Nanobody substitutions at a strand and helix of RaiA

The nanobody covered a surface of the ribosome-associated translation inhibitor RaiA where beta strands lie beside a helix. Hydrophobic side chains and accessible backbone groups ran along one strand, while arginines stood on the neighbouring strands and on the helix.

Target sequence: MQIDIQARDFTLTEGLRAHVERRLRFALTRYRDCVRRITVRLADVNGPRRGADKRCLLQLRLNGLPDIIVEDIEADLYVAVDRAVSRARRTVERYQQRRRNPLNHPFQQGSDDWV

Starting nanobody: QVQLVESGGGLVQAGGSLRLSCAASGLTSSLLATAWFRRAPGKEREFVAAIIRLDGRTYYADSVKGRFTISRDHAKNTVSLQMNSLRPEDTAVYYCAAAQSGTAIIIGAPEDYDYWGQGTRVTVSA

This is the structural model for those sequences.
């Protein structure tokens, strides 16, 4: 499971890099069979809420399957990282549950009035 | 809230091209991603393409890779799908969808998208 960390418009300190890697490995190493690569993009942005301007975007590349994209925007970059990692873990778990229970395929039960 | 309106559908011969547009209005700065899905008669929704708002990264279904191009025009709040080398199996209603910022999505999962357009019909004749 490869981790790639990028920062835009600020310094990626060794402390921040170590924190991101530690949080991702603690949360996701158990899923290393399906999560091949994690790209982390950290930036200052105009967020959807006032005062929330630190973005953590995670791109999880999976084996032979569409990527998982996670974004969290907060006032505190460490909070954005921690929450994004938690969302990533829950999303991987949802994906794994879908693969374990194929009889619960949503495409067999779709509705035509979803608009 | 966000509203999405598709345009550009129509009838085209196999091998032809069409360009679909998705006009977004409302709180569009709050979007994580915009995607195109399609539904052929009697089939489930199928992922076509997606673009991430802030970094412009794109994703494509294997069935359209190399033929379709998704792009974004920031000035007009539009996302376009250029469809080249069209085949009869591309016949479907094409839907624009968008996901909120501060969330997580599986790119190809329609249930992860919060906003949907009404759809635009594309028919590709042999």
């Amino acid at each position: 499971m490869q981790i790639d960390i990028q920062a835009r418009d600020f310094t990626l300190t060794e402390g921040l890099r170590a924190h991101v890697e530690r949080r991702l490995r603690f949360a996701l190493t158990r899923y290393r069979d399906c999560v091949r690569r994690i790209t982390v993009r950290l930036a200052d942005v105009n967020g959807p809420r006032r005062g929330a301007d630190k973005r953590c975007l995670l791109q999880l590349r999976l084996n032979g399957l569409p990527d998982i994209i996670v974004e969290d925007i907060e006032a505190d970059l460490y909070v954005a990282v921690d929450r994004a990692v938690s969302r990533a873990r829950r999303t991987v778990e949802r994906y794994q549950q879908r693969r374990r229970n194929p009889l619960n395929h949503p495409f067999q039960q779709g509705s035509d009035d979803w608009v | 809230q966000v509203q999405l309106v598709e345009s550009g559908g129509g009838l085209v011969q196999a091998g032809g091209s069409l360009r679909l547009s998705c006009a977004a209005s409302g709180l569009t700065s709050s979007l994580l991603a915009t995607a195109w899905f399609r539904r052929a008669p009697g089939k489930e929704r199928e992922f076509v393409a997606a673009i991430i708002r802030l970094d412009g990264r794109t994703y494509y279904a294997d069935s359209v890779k190399g033929r379709f191009t998704i792009s974004r025009d920031h000035a007009k709040n539009t996302v376009s799908l250029q469809m080249n080398s069209l085949r009869p199996e591309d016949t479907a209603v094409y839907y624009c969808a968008a996901a909120q910022s501060g969330t997580a999505i599986i790119i190809g999962a329609p249930e992860d998208y919060d906003y949907w357009g009404q759809g635009t019909r594309v028919t590709v004749s042999a």

Residues are numbered sequentially along each chain, with no antibody scheme. All structures and outcomes were computed, so statements about binding describe predicted interfaces untested by experiment.

At the outset, the binder's CDR3 loop paired its backbone with the target's Asp67, Ile69 and Glu71 and also reached the helix, while CDR1 and CDR2 lay over the strands. Each step made one substitution in the parent sequence, meaning the best design up to that point.

The first step, Leu32Ile, changed a CDR1 residue that rested on the target's Ile69 and Glu71. The variant ranked far lower and was dropped. It could not be placed reliably on the target. Since isoleucine matches leucine in size and hydrophobicity, the position of the branch probably mattered.

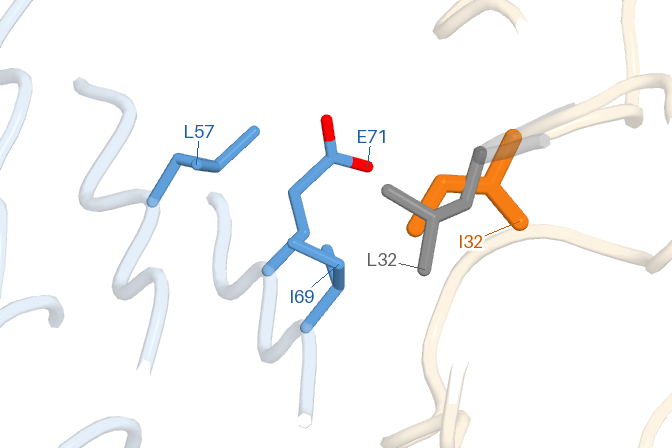
Binder Leu32Ile, with the old side chain gray, the new one orange, and target Leu57, Ile69 and Glu71 blue. In every panel, a dashed line is a polar contact in that particular model; a bond that most other predictions lack is treated as absent in the text.

Glu111Gln neutralized a CDR3 residue that formed a salt bridge with the target's Arg98. Computed binding held about level, and the parent sequence stayed. Glutamine still lay against Arg98, suggesting that this charge pair had contributed little.

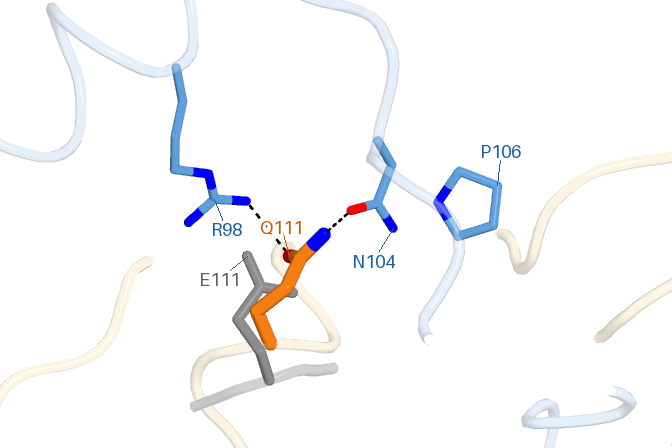
Binder Glu111Gln with target Arg98, Asn104 and Pro106.

Thr103Ser removed a methyl group from a CDR3 residue hydrogen-bonded, backbone to backbone, with the target's Glu71. The modelled interface improved, and Ser103 entered the parent sequence. The bond persisted, and the binder's Ile105 now pressed against target Ile69. The smaller side chain may have let the loop settle closer.

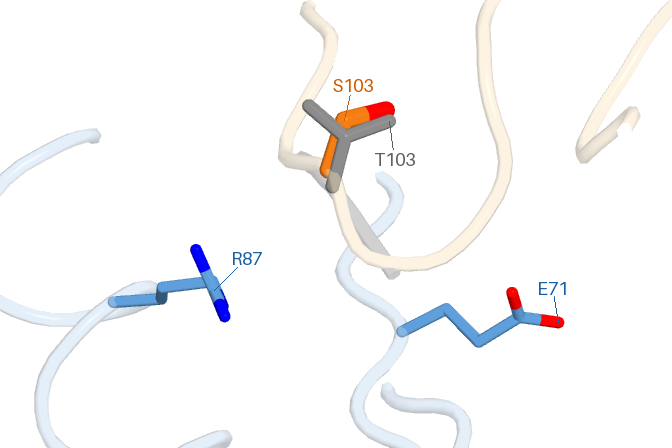
Binder Thr103Ser with target Glu71 and Arg87.

Leu32Lys put a positive charge where leucine touched the target's Ile69 and Glu71. A large predicted loss followed, so leucine remained. No dependable binding arrangement emerged. Any attraction to Glu71 apparently could not replace the leucine's fit.

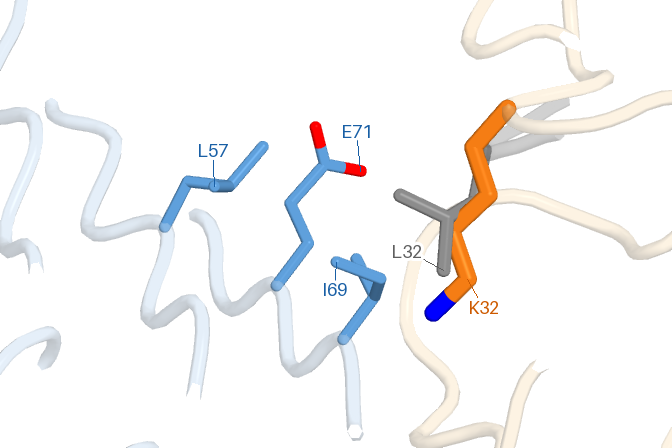
Binder Leu32Lys with target Leu57, Ile69 and Glu71.

Gly108Asp added an acidic side chain at a CDR3 position that only grazed the target's Pro66. Computed binding went up, and the substitution was carried forward. Aspartate made fuller contact with Pro66. Elsewhere, the binder's framework Arg45 met target Trp114, and its Ile106 left target Ile68. The added packing may have helped, as may a negative charge near the arginine-rich helix.

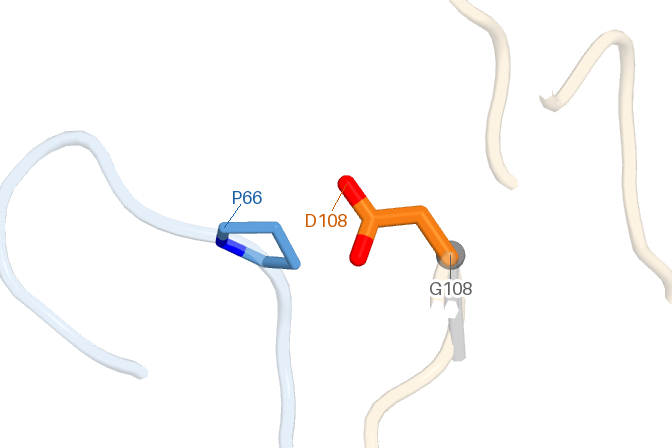
Binder Gly108Asp with target Pro66.

Ile105Phe enlarged a CDR3 residue that held the target's Ile69 through both packing and a backbone hydrogen bond. It underperformed in silico and was set aside. Both interactions survived, although binder Arg45 lost target Trp114. The local contacts did not explain the decline.

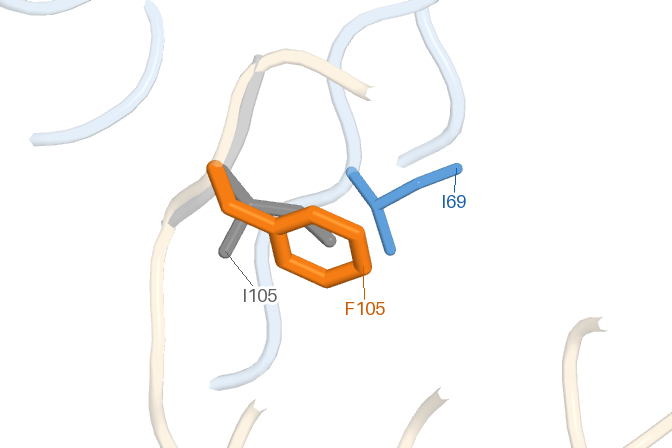
Binder Ile105Phe with target Ile69.

Asp112Gly deleted the CDR3 side chain that formed a salt bridge with the target's Arg94. The modelled interface deteriorated sharply, and aspartate was retained. Glycine made no lasting contact, and among other rearrangements the binder's Gly102 lost its hydrogen bond to target Arg87. The bridge probably anchored the loop to the helix, though glycine's flexibility could also have hurt.

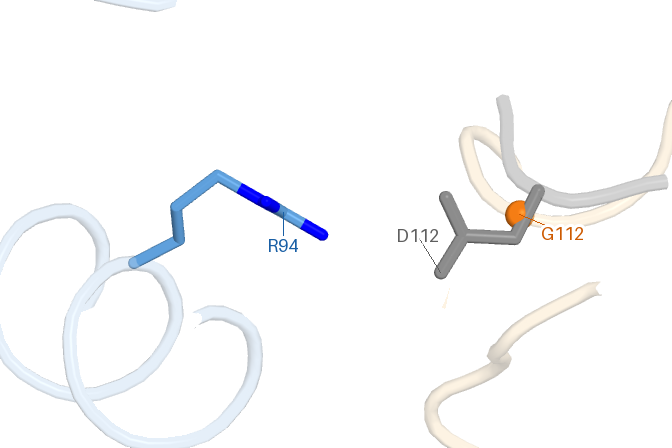
Binder Asp112Gly with target Arg94.

Ser101Tyr placed an aromatic ring in CDR3, where serine at this stage only brushed the target's Glu71 and Ile73. Computed binding went down steeply, and the variant was discarded. Tyrosine lay against Ile73, but the backbone of binder Gly102 lost its hydrogen bond to Glu71. The ring may have pushed its neighbour out of position.

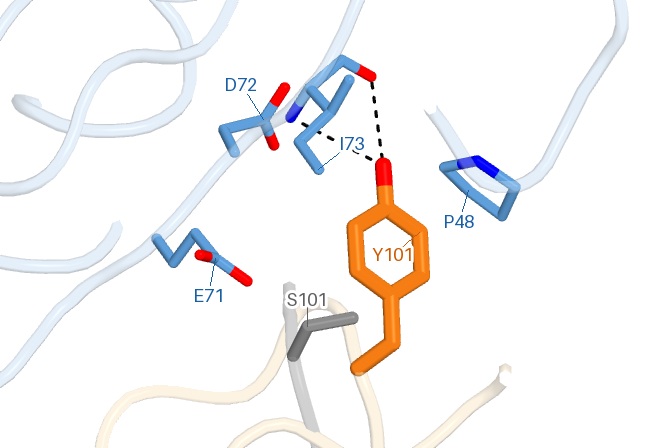
Binder Ser101Tyr with target Glu71, Asp72 and Ile73.

Ile106Phe altered the CDR3 residue seated on Thr91 and Tyr95 of the target helix. It ranked far below the parent sequence. Phenylalanine kept those partners and added target Ile68, yet the bond from binder Gly102 to target Glu71 disappeared. Accommodating the ring possibly strained the loop farther along.

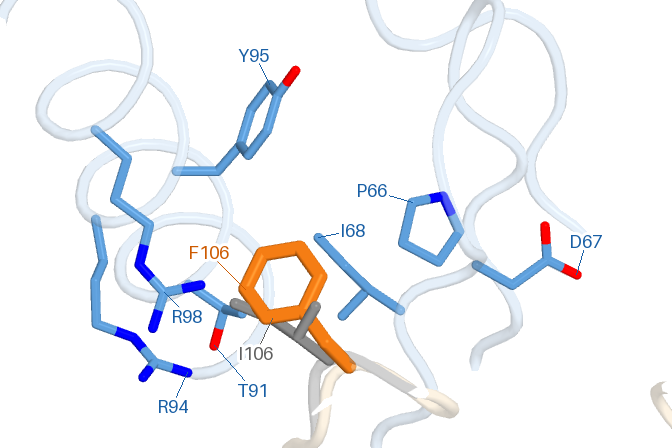
Binder Ile106Phe with target Ile68, Thr91 and Tyr95.

Leu32Asn exchanged the leucine on the target's Ile69 and Glu71 for a somewhat smaller, polar residue. The predicted loss was large, and leucine stayed. Asparagine kept only a faint touch on Ile69. Together with isoleucine and lysine, it suggested that this site needed both leucine's shape and its hydrophobicity.

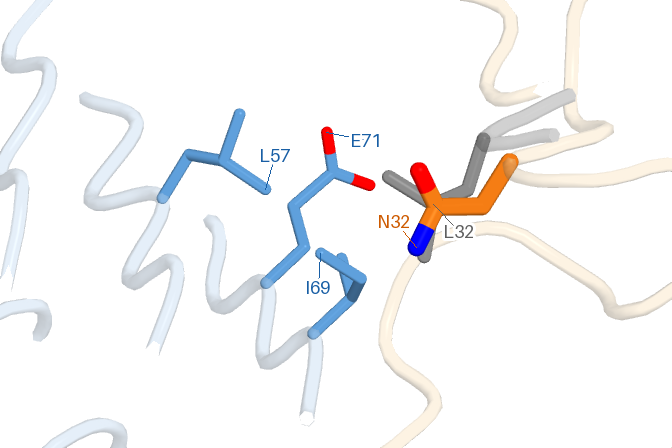
Binder Leu32Asn with target Leu57, Ile69 and Glu71.

Ser101Ile introduced a branched hydrophobic group where serine skimmed the target's Glu71 and Ile73. This variant underperformed badly in silico and was not kept. Isoleucine packed against both residues, but the backbone pairing with Glu71 moved from binder Ser103 to Gly102. As with tyrosine, bulk seemed to disturb the adjacent hydrogen bonds.

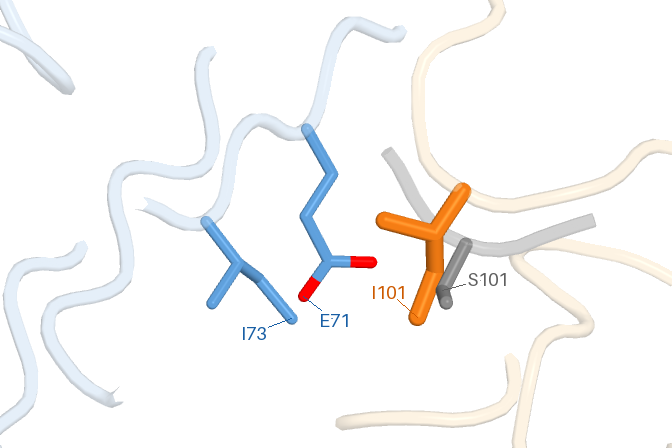
Binder Ser101Ile with target Glu71 and Ile73.

Ala104Val enlarged a CDR3 side chain lying on the target's Val70. The ranking was essentially unchanged, so alanine remained. Valine also reached target Arg87 and Thr91, while binder Arg45 lost target Trp114. There appeared to be room for it, but no net benefit.

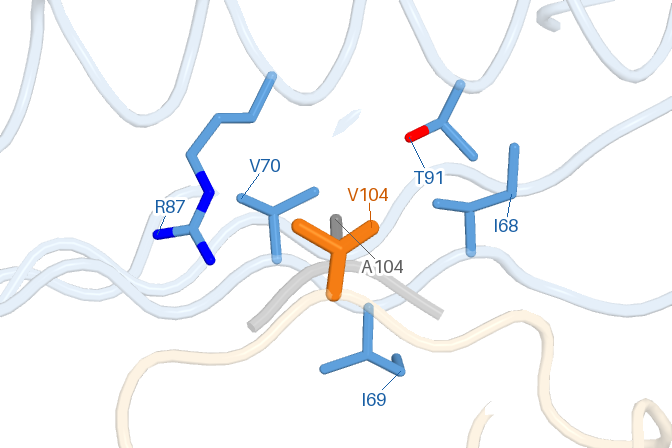
Binder Ala104Val with target Val70, Arg87 and Thr91.

Gly102Phe replaced the CDR3 glycine whose backbone hydrogen-bonded to the target's Glu71 and Arg87. The modelled interface deteriorated, and glycine was kept. Phenylalanine touched target Ile73 and preserved the Arg87 bond but lost the one to Glu71, while binder Arg53 approached target Arg55. The missing bond and the repulsion may both have contributed.

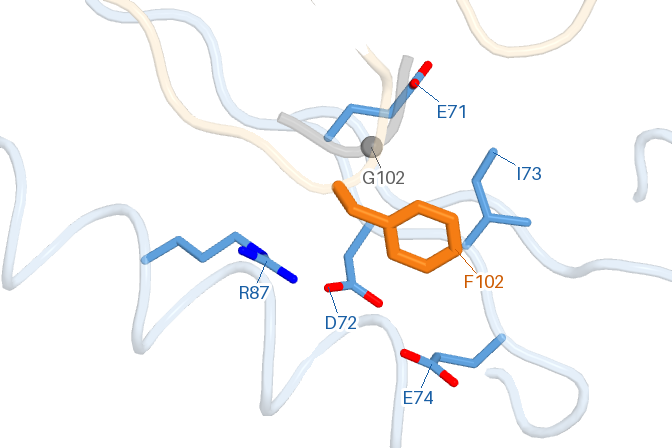
Binder Gly102Phe with target Glu71, Ile73 and Arg87.

Ala104Asp brought a negative charge to the position resting on the target's Val70. Computed binding fell a long way, leaving the parent sequence in place. Aspartate contacted Val70 and target Arg87, a backbone hydrogen bond formed with target Arg94, and the binder shifted. Because valine had been tolerated, the likely problem was charge against a hydrophobic spot rather than size.

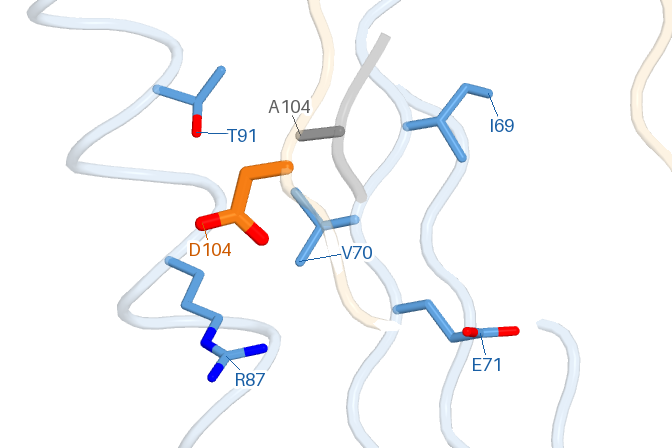
Binder Ala104Asp with target Val70, Arg87 and Thr91.

Ser101Ala took the hydroxyl from the serine bordering the target's Glu71 and Ile73. The prediction was neutral, and serine stayed. Alanine made only marginal contact with Glu71. Set beside tyrosine and isoleucine, this implied that smallness mattered more here than the hydroxyl.

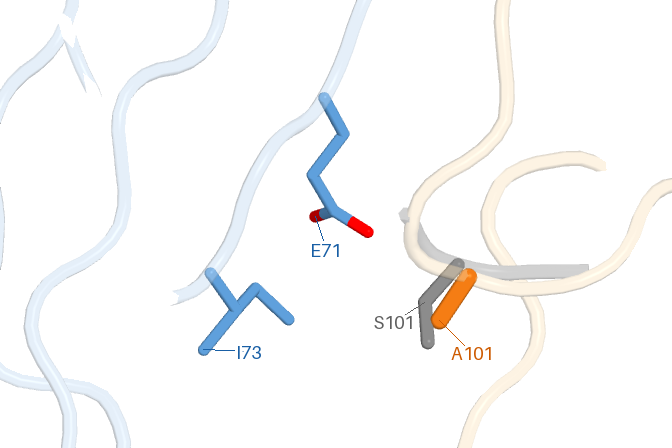
Binder Ser101Ala with target Glu71 and Ile73.

Ile107Pro changed a CDR3 residue that leaned on the target's Ile69 and paired its backbone with target Asp67. The design ranked much lower and was abandoned. Proline still touched Ile69, but the hydrogen bond vanished and the binder moved on the target. Proline has no amide hydrogen and restricts the backbone, either of which could have broken the pairing.

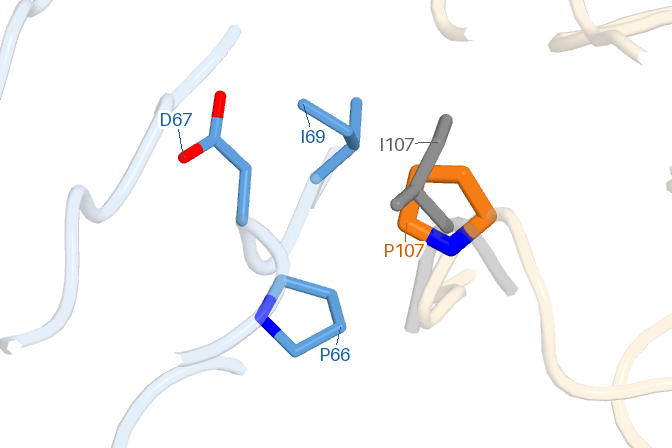
Binder Ile107Pro with target Pro66, Asp67 and Ile69.

Leu54Val shortened a CDR2 side chain in contact with the target's Arg55 and Leu57. The result was a predicted gain, and Val54 joined the parent sequence. Valine touched the same residues, so the contacts offered no explanation. Perhaps the more compact group fitted more easily.

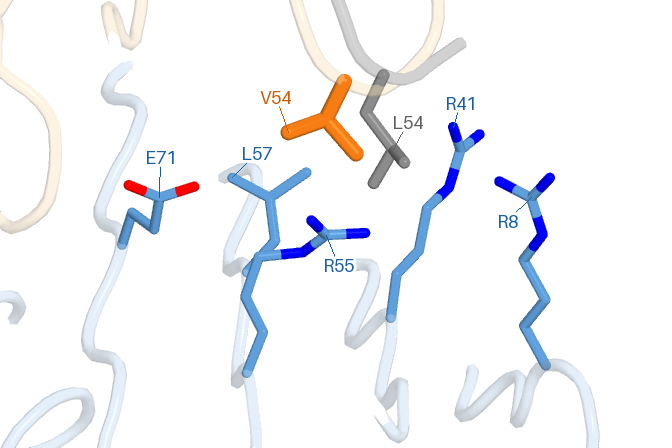
Binder Leu54Val with target Arg55 and Leu57.

Asp55Trp replaced the CDR2 aspartate that lay against the target's Arg41 and formed a salt bridge with it. The variant performed about as well in silico and was not adopted. Tryptophan spread over target Arg41, Leu57 and Gln59, while binder Val54 lost Leu57. The new packing may have roughly offset what was given up.

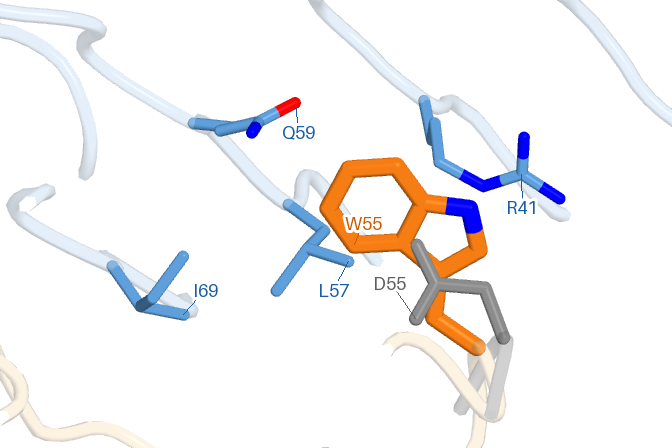
Binder Asp55Trp with target Arg41, Leu57 and Gln59.

The best design overall carried Leu54Val, Thr103Ser and Gly108Asp. It ranked far higher than the start, and its interface was predicted with confidence. In that model, the salt bridge to target Arg98 came from binder Asp108 instead of Glu111.

Final nanobody: QVQLVESGGGLVQAGGSLRLSCAASGLTSSLLATAWFRRAPGKEREFVAAIIRVDGRTYYADSVKGRFTISRDHAKNTVSLQMNSLRPEDTAVYYCAAAQSGSAIIIDAPEDYDYWGQGTRVTVSA

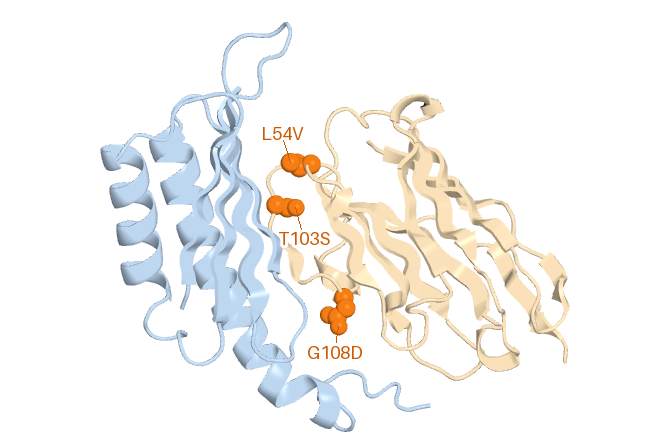
The final complex, with the target pale blue, the binder pale orange, and its Val54, Ser103 and Asp108 side chains as orange spheres.

The predictions favored a binder whose CDR3 ran along the target like an extra strand, with Ser103, Ile105 and Ile107 backbone-paired to target Glu71, Ile69 and Asp67. Within that loop they preferred a small residue at 101, glycine at 102 and a small nonpolar residue at 104. Toward the helix, they favored binder Ile106 on target Thr91 and Tyr95, with aspartates at 108 and 112 facing target Arg98 and Arg94. Over the strands, the binder did best with leucine at 32 and valine at 54, whereas its positions 55 and 111 tolerated the uncharged replacements tried.

The models argued against replacing the binder's Leu32, removing Asp112, or introducing bulk at 101 or 102, phenylalanine at 105 or 106, negative charge at 104 or proline at 107. Extra side-chain contact brought no predicted advantage when it disturbed the backbone hydrogen bonds to the target strand.